The target is a phage tail protein from the Citrobacter freundii complex.

Target sequence: MAGPSTINSNLFKGALLQYYYERRADSEIGGKQFKLAKAAFGTSSLVTQNATSGGGWRISDIPPDFKLGNLNNKFATVNLTLSTTGSTINVTANLTDQDLADSSPHDFNTLVLLDSDDQACAVLCCQQDTLFKGKSFTAYMTIEQKVI

Starting design, a 94-residue minibinder: SKELTDEELIKYALKKLKEMTKENEGEDLDVKVDFKKRELSVNGVKTKLPEDGKVYPKSKKTRIKEFELQVKYKDKDGKEVLAALLVIVEYEYN

Backbone model:
Amino acid sequence: MAGPSTINSNLFKGALLQYYYERRADSEIGGKQFKLAKAAFGTSSLVTQNATSGGGWRISDIPPDFKLGNLNNKFATVNLTLSTTGSTINVTANLTDQDLADSSPHDFNTLVLLDSDDQACAVLCCQQDTLFKGKSFTAYMTIEQKVI
Amino acid sequence: SKELTDEELIKYALKKLKEMTKENEGEDLDVKVDFKKRELSVNGVKTKLPEDGKVYPKSKKTRIKEFELQVKYKDKDGKEVLAALLVIVEYEYN
């Protein structure tokens, strides 16, 4: 028995945004310090429901100029856990019961990583789900730099 | 050094998933992969192995390869966890 095709196609889409690269570059030459800080959870128009019943969710390509204002119905913000391993950057956004203000169910399909100036640095989109107390979500991002 | 093959990238991503889960949640995930059958098992929960990574040009000498992985598992308390991993590898060519 095959489940809905959305299970087999429920890959996330993720992208580092143009702002991230600009801030990284500026910081490297002595500009304002660039620090990833928080993740905001909500929905966006990048994730739309397929027209057919049970068809699942379509995830559009993430525009490089995505802004925090493109995140709708923001229901939670969490501090990031950050570390490095050699040249690898490790980022964790962990949403738990403590991060939800109430017991209401919240539609979720889009997470935005923010720097200390609350500017969007990265976006993760997923098949739409509902988050509520008793259900956790963790996003991991790892960035590796390799020279070839 | 060369670009990771799709199998190498998947193995790398799964290794990072185990490491980050242990560091952040104290969980020792039991991860098994079968590339021939394209199956992934995390703590006994089976799913389809993800699609190959995507490659994007960033500049004349820089390319980005992305891999996206979603897993579901039960933690030590029996709580269901949905975890998403985005692995980004930036390749710089001489």

All structures and binding outcomes here are computed predictions, not measurements.

In round 1, E51Q+E92I is predicted to be harmless but no help, and the starting design is kept. Binder loop position 51 makes no consistent target contact as either residue. Position 92, in the binder's last strand, keeps its backbone hydrogen bonds to target K146 and I148, and isoleucine adds packing against target Q145 and V147 without evident benefit.

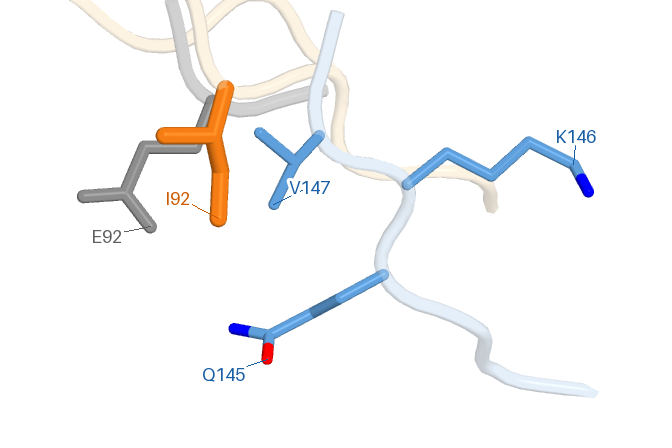
E92I beside target Q145, K146 and V147, with the old side chain gray, the new one orange and target residues blue. Dashes in these pictures mark polar contacts in a single prediction; the text follows the consensus of the predictions, so the two can differ.

Round 2 tests L17K+E51A+A84Q+Y93H, which ranks far lower and cannot be placed reliably on the target. Beforehand, binder L17 rests against target Y140, binder A84 against target F12 and F137, and binder Y93 against target I148. More polar side chains may suit these hydrophobic contacts poorly, though no single substitution can be blamed.

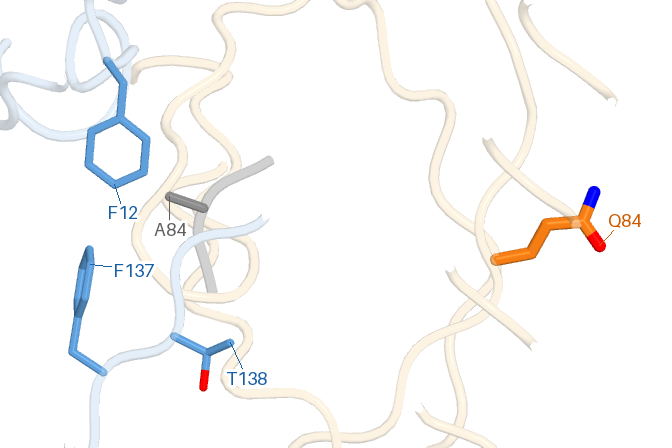
A84Q, overlaid on the earlier design's pose, near target F12, F137 and T138.

In round 3, K54A+Q70P+L86H+E90Y underperforms in silico, and its binding mode is uncertain. The binder gives up a leucine that packs against target G14, L124 and M141, and a glutamate that forms a salt bridge with target R24. Either loss could matter, as could a proline in the strand beside target F12.

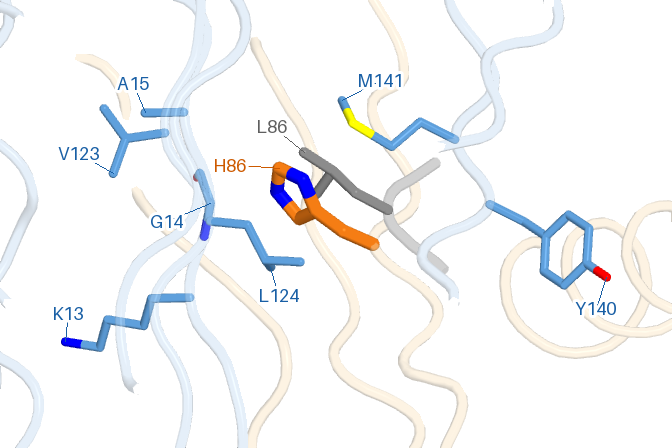
L86H among target residues including G14, L124 and M141.

Predicted affinity falls sharply with L85Q+Y93L in round 4. The original binder residues lie against target Y140 and I148, respectively. Poorer hydrophobic packing is a plausible cause, but the modelled complex is too uncertain to show it.

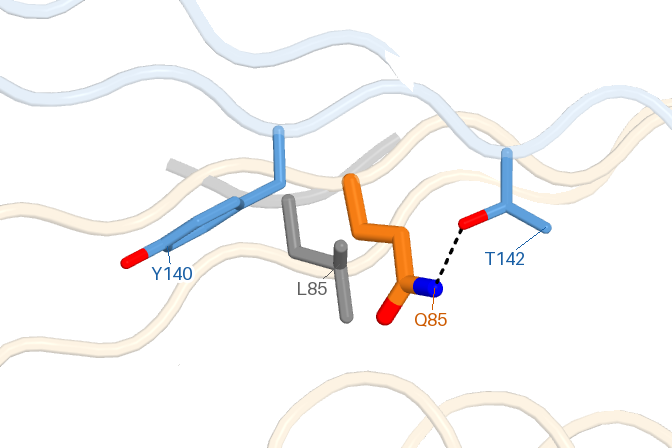
L85Q next to target Y140 and T142.

Round 5 makes the single substitution E68G, which is predicted to bind far more tightly and becomes the best design so far. The glutamate packs against target F12 and K13 and hydrogen-bonds to the backbone of target G14, whereas glycine only grazes F12. Meanwhile, binder M20 gains contact with target T142, and binder Q70 with target C126. Removing a long, charged side chain probably lets the surrounding surfaces settle together, outweighing its lost contacts.

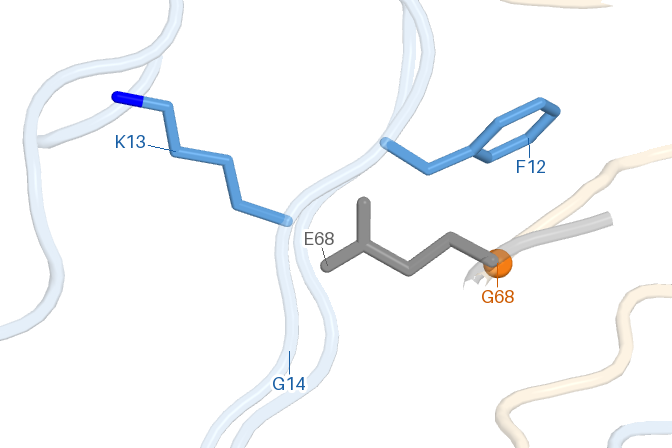
E68G facing target F12, K13 and G14.

In round 6, E3R+G68V+I88W+E90D is predicted to be very harmful and yields no dependable complex. Valine refills the space opened at binder position 68, and tryptophan may be too large where binder I88 meets target L16. The shorter aspartate may also fail to reach target Y21, R24 and Q145, the polar partners of binder E90. These effects cannot be separated.

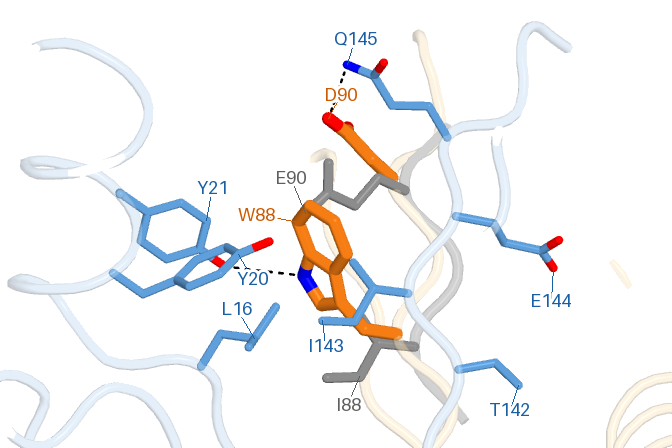
I88W+E90D with target residues including L16, Y21, I143 and Q145.

With L82S in round 7, predicted affinity rises, and the substitution is carried forward. Like leucine, serine contacts target F137 and pairs through its backbone with target S136 and T138. Binder K72 gains a salt bridge to target D129, although it also approaches the like-charged target K135. The smaller, polar side chain may make room for that bridge.

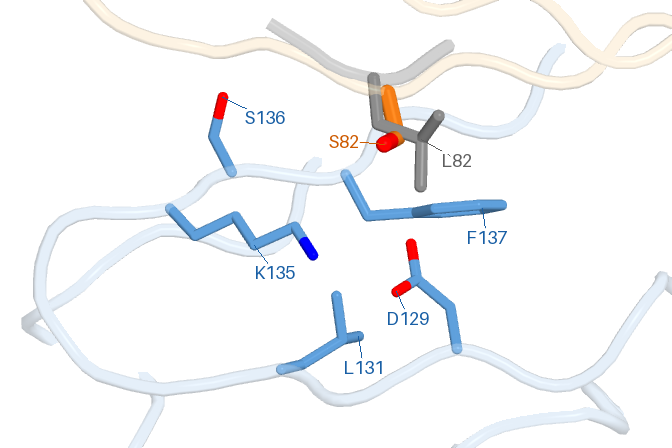
L82S near target D129, K135, S136 and F137.

Round 8 introduces K16N+N24R+L69M+E92D, which ranks about the same and is not kept. Binder N16 now hydrogen-bonds to target T142, and binder R24 to target N94, T138 and Y140. However, binder M20 loses its packing against target T142, and binder E25 its hydrogen bond to target T138, so gains and losses may cancel.

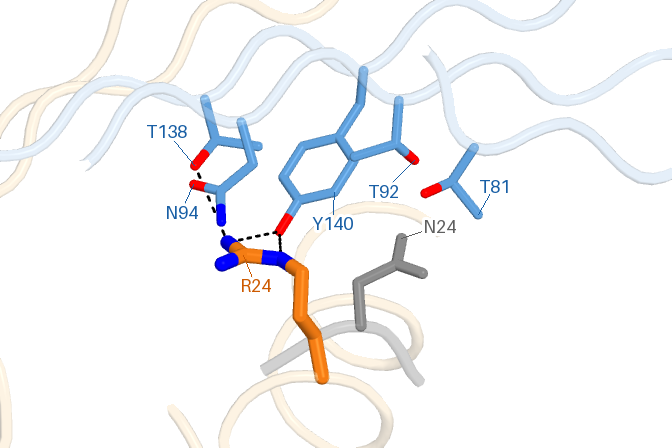
N24R with target residues including N94, T138 and Y140.

In round 9, A84P is predicted to bind far more weakly, with no reliable placement on the target. Binder A84 touches target F12 and F137 and forms backbone hydrogen bonds with target T138 and Y140. Proline has no amide hydrogen to donate, so it probably interrupts this strand pairing.

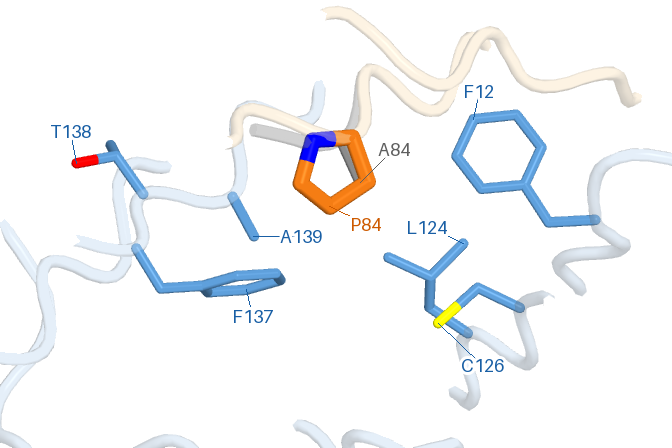
A84P among target residues including F12, F137 and T138.

S1V+T21K+I64W+Y93L, in round 10, underperforms badly in silico and leaves the binding mode unresolved. Binder S1, T21 and I64 only brush the target, while binder Y93 packs against target I148. Losing the tyrosine may contribute, as may new bulk or charge at the margins of the interface.

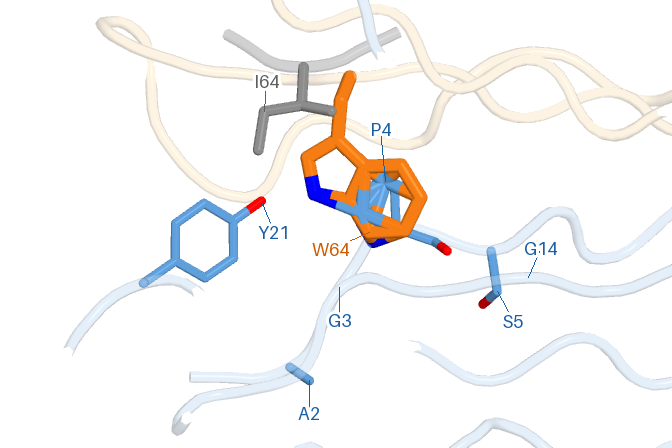
I64W near target residues including P4, S5 and Y21.

In round 11, T47Q+E92Q ranks higher and becomes the best design so far. Binder T47 has no lasting target contact, but the longer glutamine reaches target loop residue N10, packing against it and forming a hydrogen bond. Binder position 92 keeps the same contacts with target K146, V147 and I148. The new bond is a plausible explanation, although neither substitution is tested alone.

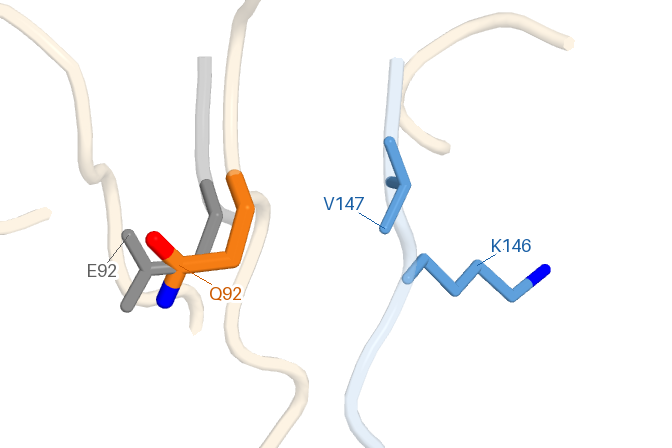
E92Q beside target K146 and V147.

Round 12 tests K16L, and predicted affinity falls steeply. The lysine, on the binder's helix, lies against target T142, while the leucine variant gives no trustworthy complex. Since asparagine is tolerated within the round 8 combination, the site may prefer a polar residue, but the contacts do not explain so large a drop.

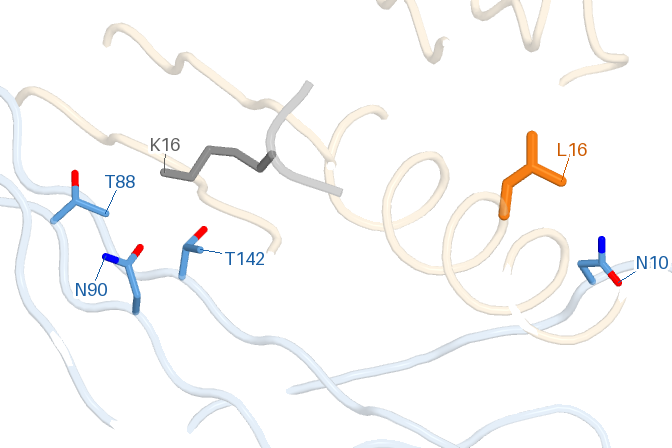
K16L, overlaid on the earlier design's pose, near target N10, T88, N90 and T142.

In round 13, Q47N+G68A ranks far lower. The shorter amide at binder position 47 no longer reaches target N10. Alanine at binder position 68 presses against target F12 and K13, while binder A84 and L86 lose contact with F12. Even a methyl group may hold the surfaces apart, consistent with round 5, though the lost hydrogen bond could also be responsible.

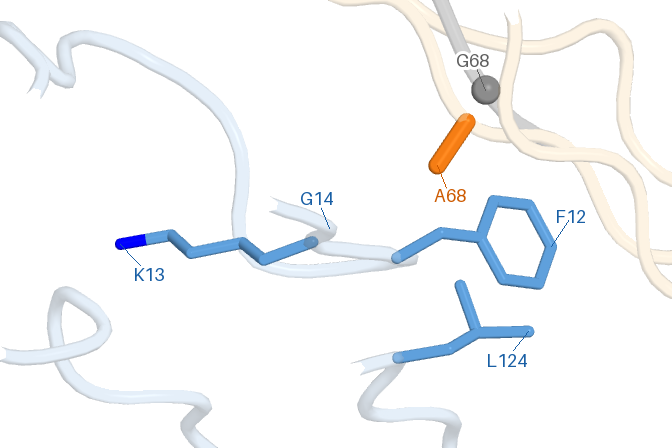
G68A facing target F12, K13, G14 and L124.

L69F+A84P, in round 14, is predicted to be strongly harmful. Binder position 69 stays in only marginal contact with the target. Binder P84 still packs against target F12 and F137, but the backbone hydrogen bond to target T138 is gone. This supports the broken pairing inferred in round 9, where proline alone causes a large drop.

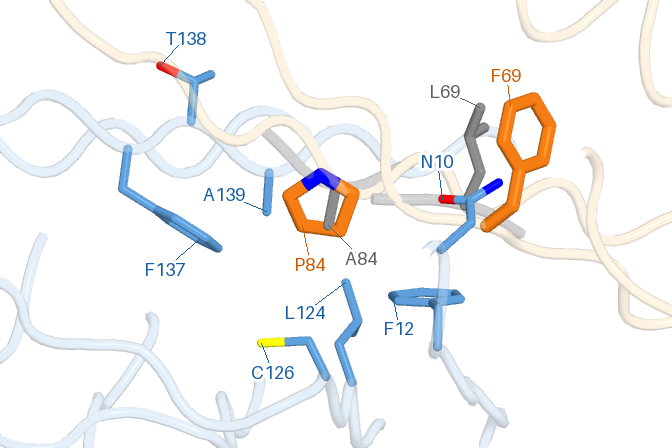
A84P+L69F with target residues including N10, F12, F137 and T138.

In round 15, Y93V is predicted to bind much more weakly. Valine still touches target I148, so the local contacts alone do not explain the result. Farther away, binder M20 loses packing against target N90 and T142, and binder N24 its hydrogen bond to target Y140. The tyrosine may help set how the whole binder sits, and every variant replacing it ranks far lower.

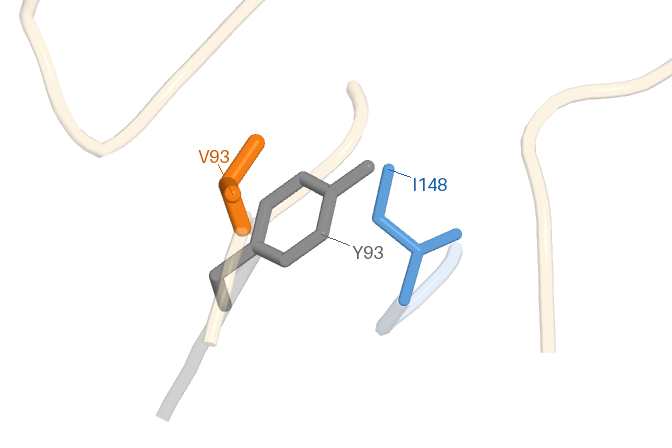
Y93V next to target I148.

Round 16 combines E25Q+K58L+Q70N+V89I, which outperforms the best design so far in silico and is kept. Binder L58 packs against target Y21, which the lysine only skims, and binder N70 adds target N10 and F12 to the existing contact with C126. Binder Q25 remains peripheral, and binder I89 retains contact with target K146. Better packing may outweigh the hydrogen bonds lost from binder N24 and N94, but no substitution can be credited individually.

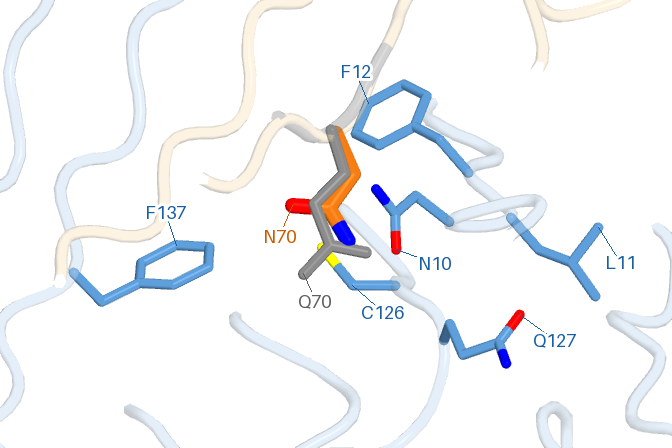
Q70N among target residues including N10, F12 and C126.

The best design overall carries E25Q+T47Q+K58L+E68G+Q70N+L82S+V89I+E92Q. It ranks far higher than the start, and its interface is predicted with confidence.

Final sequence: SKELTDEELIKYALKKLKEMTKENQGEDLDVKVDFKKRELSVNGVKQKLPEDGKVYPLSKKTRIKEFGLNVKYKDKDGKEVSAALLVIIEYQYN

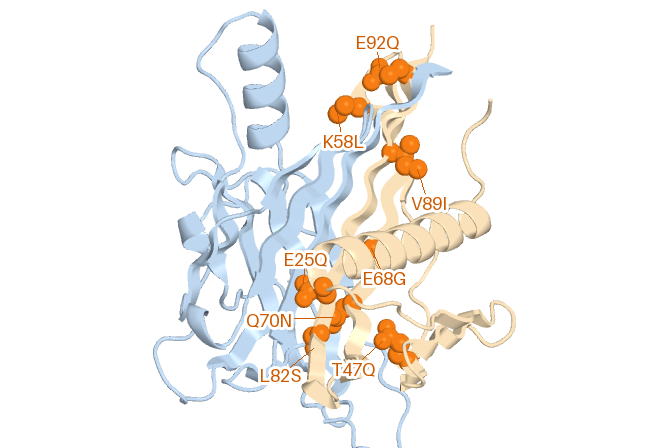
The whole final complex, with the target pale blue, the binder pale orange and side chains that differ from the start as orange spheres.

The predictions favor a binder whose last strand, across positions 80 to 92, pairs backbone to backbone with the target strand from S136 to I148. Along it, they favor a small alanine at 84 against target F12 and F137, and aliphatic residues at 85, 86 and 88 against target Y140, M141 and L16, respectively. Glutamate at 90 complements target R24, and tyrosine at 93 covers target I148. Support for 85, 86, 88 and 90 comes only from contacts and combined substitutions. Serine is preferred to leucine at 82, while 92 accepts varied side chains.

Elsewhere on the binder, the predictions favor glycine at 68, opposite target F12, and a polar residue at 16. More tentatively, they favor glutamine at 47 to reach target N10, leucine at 58 against target Y21, and asparagine at 70. They disfavor proline in the pairing strand, leucine at 16, smaller replacements for tyrosine at 93 and added bulk at 68. Extra contacts alone do not ensure higher predicted affinity, and leaving room for the surfaces to meet appears to matter more.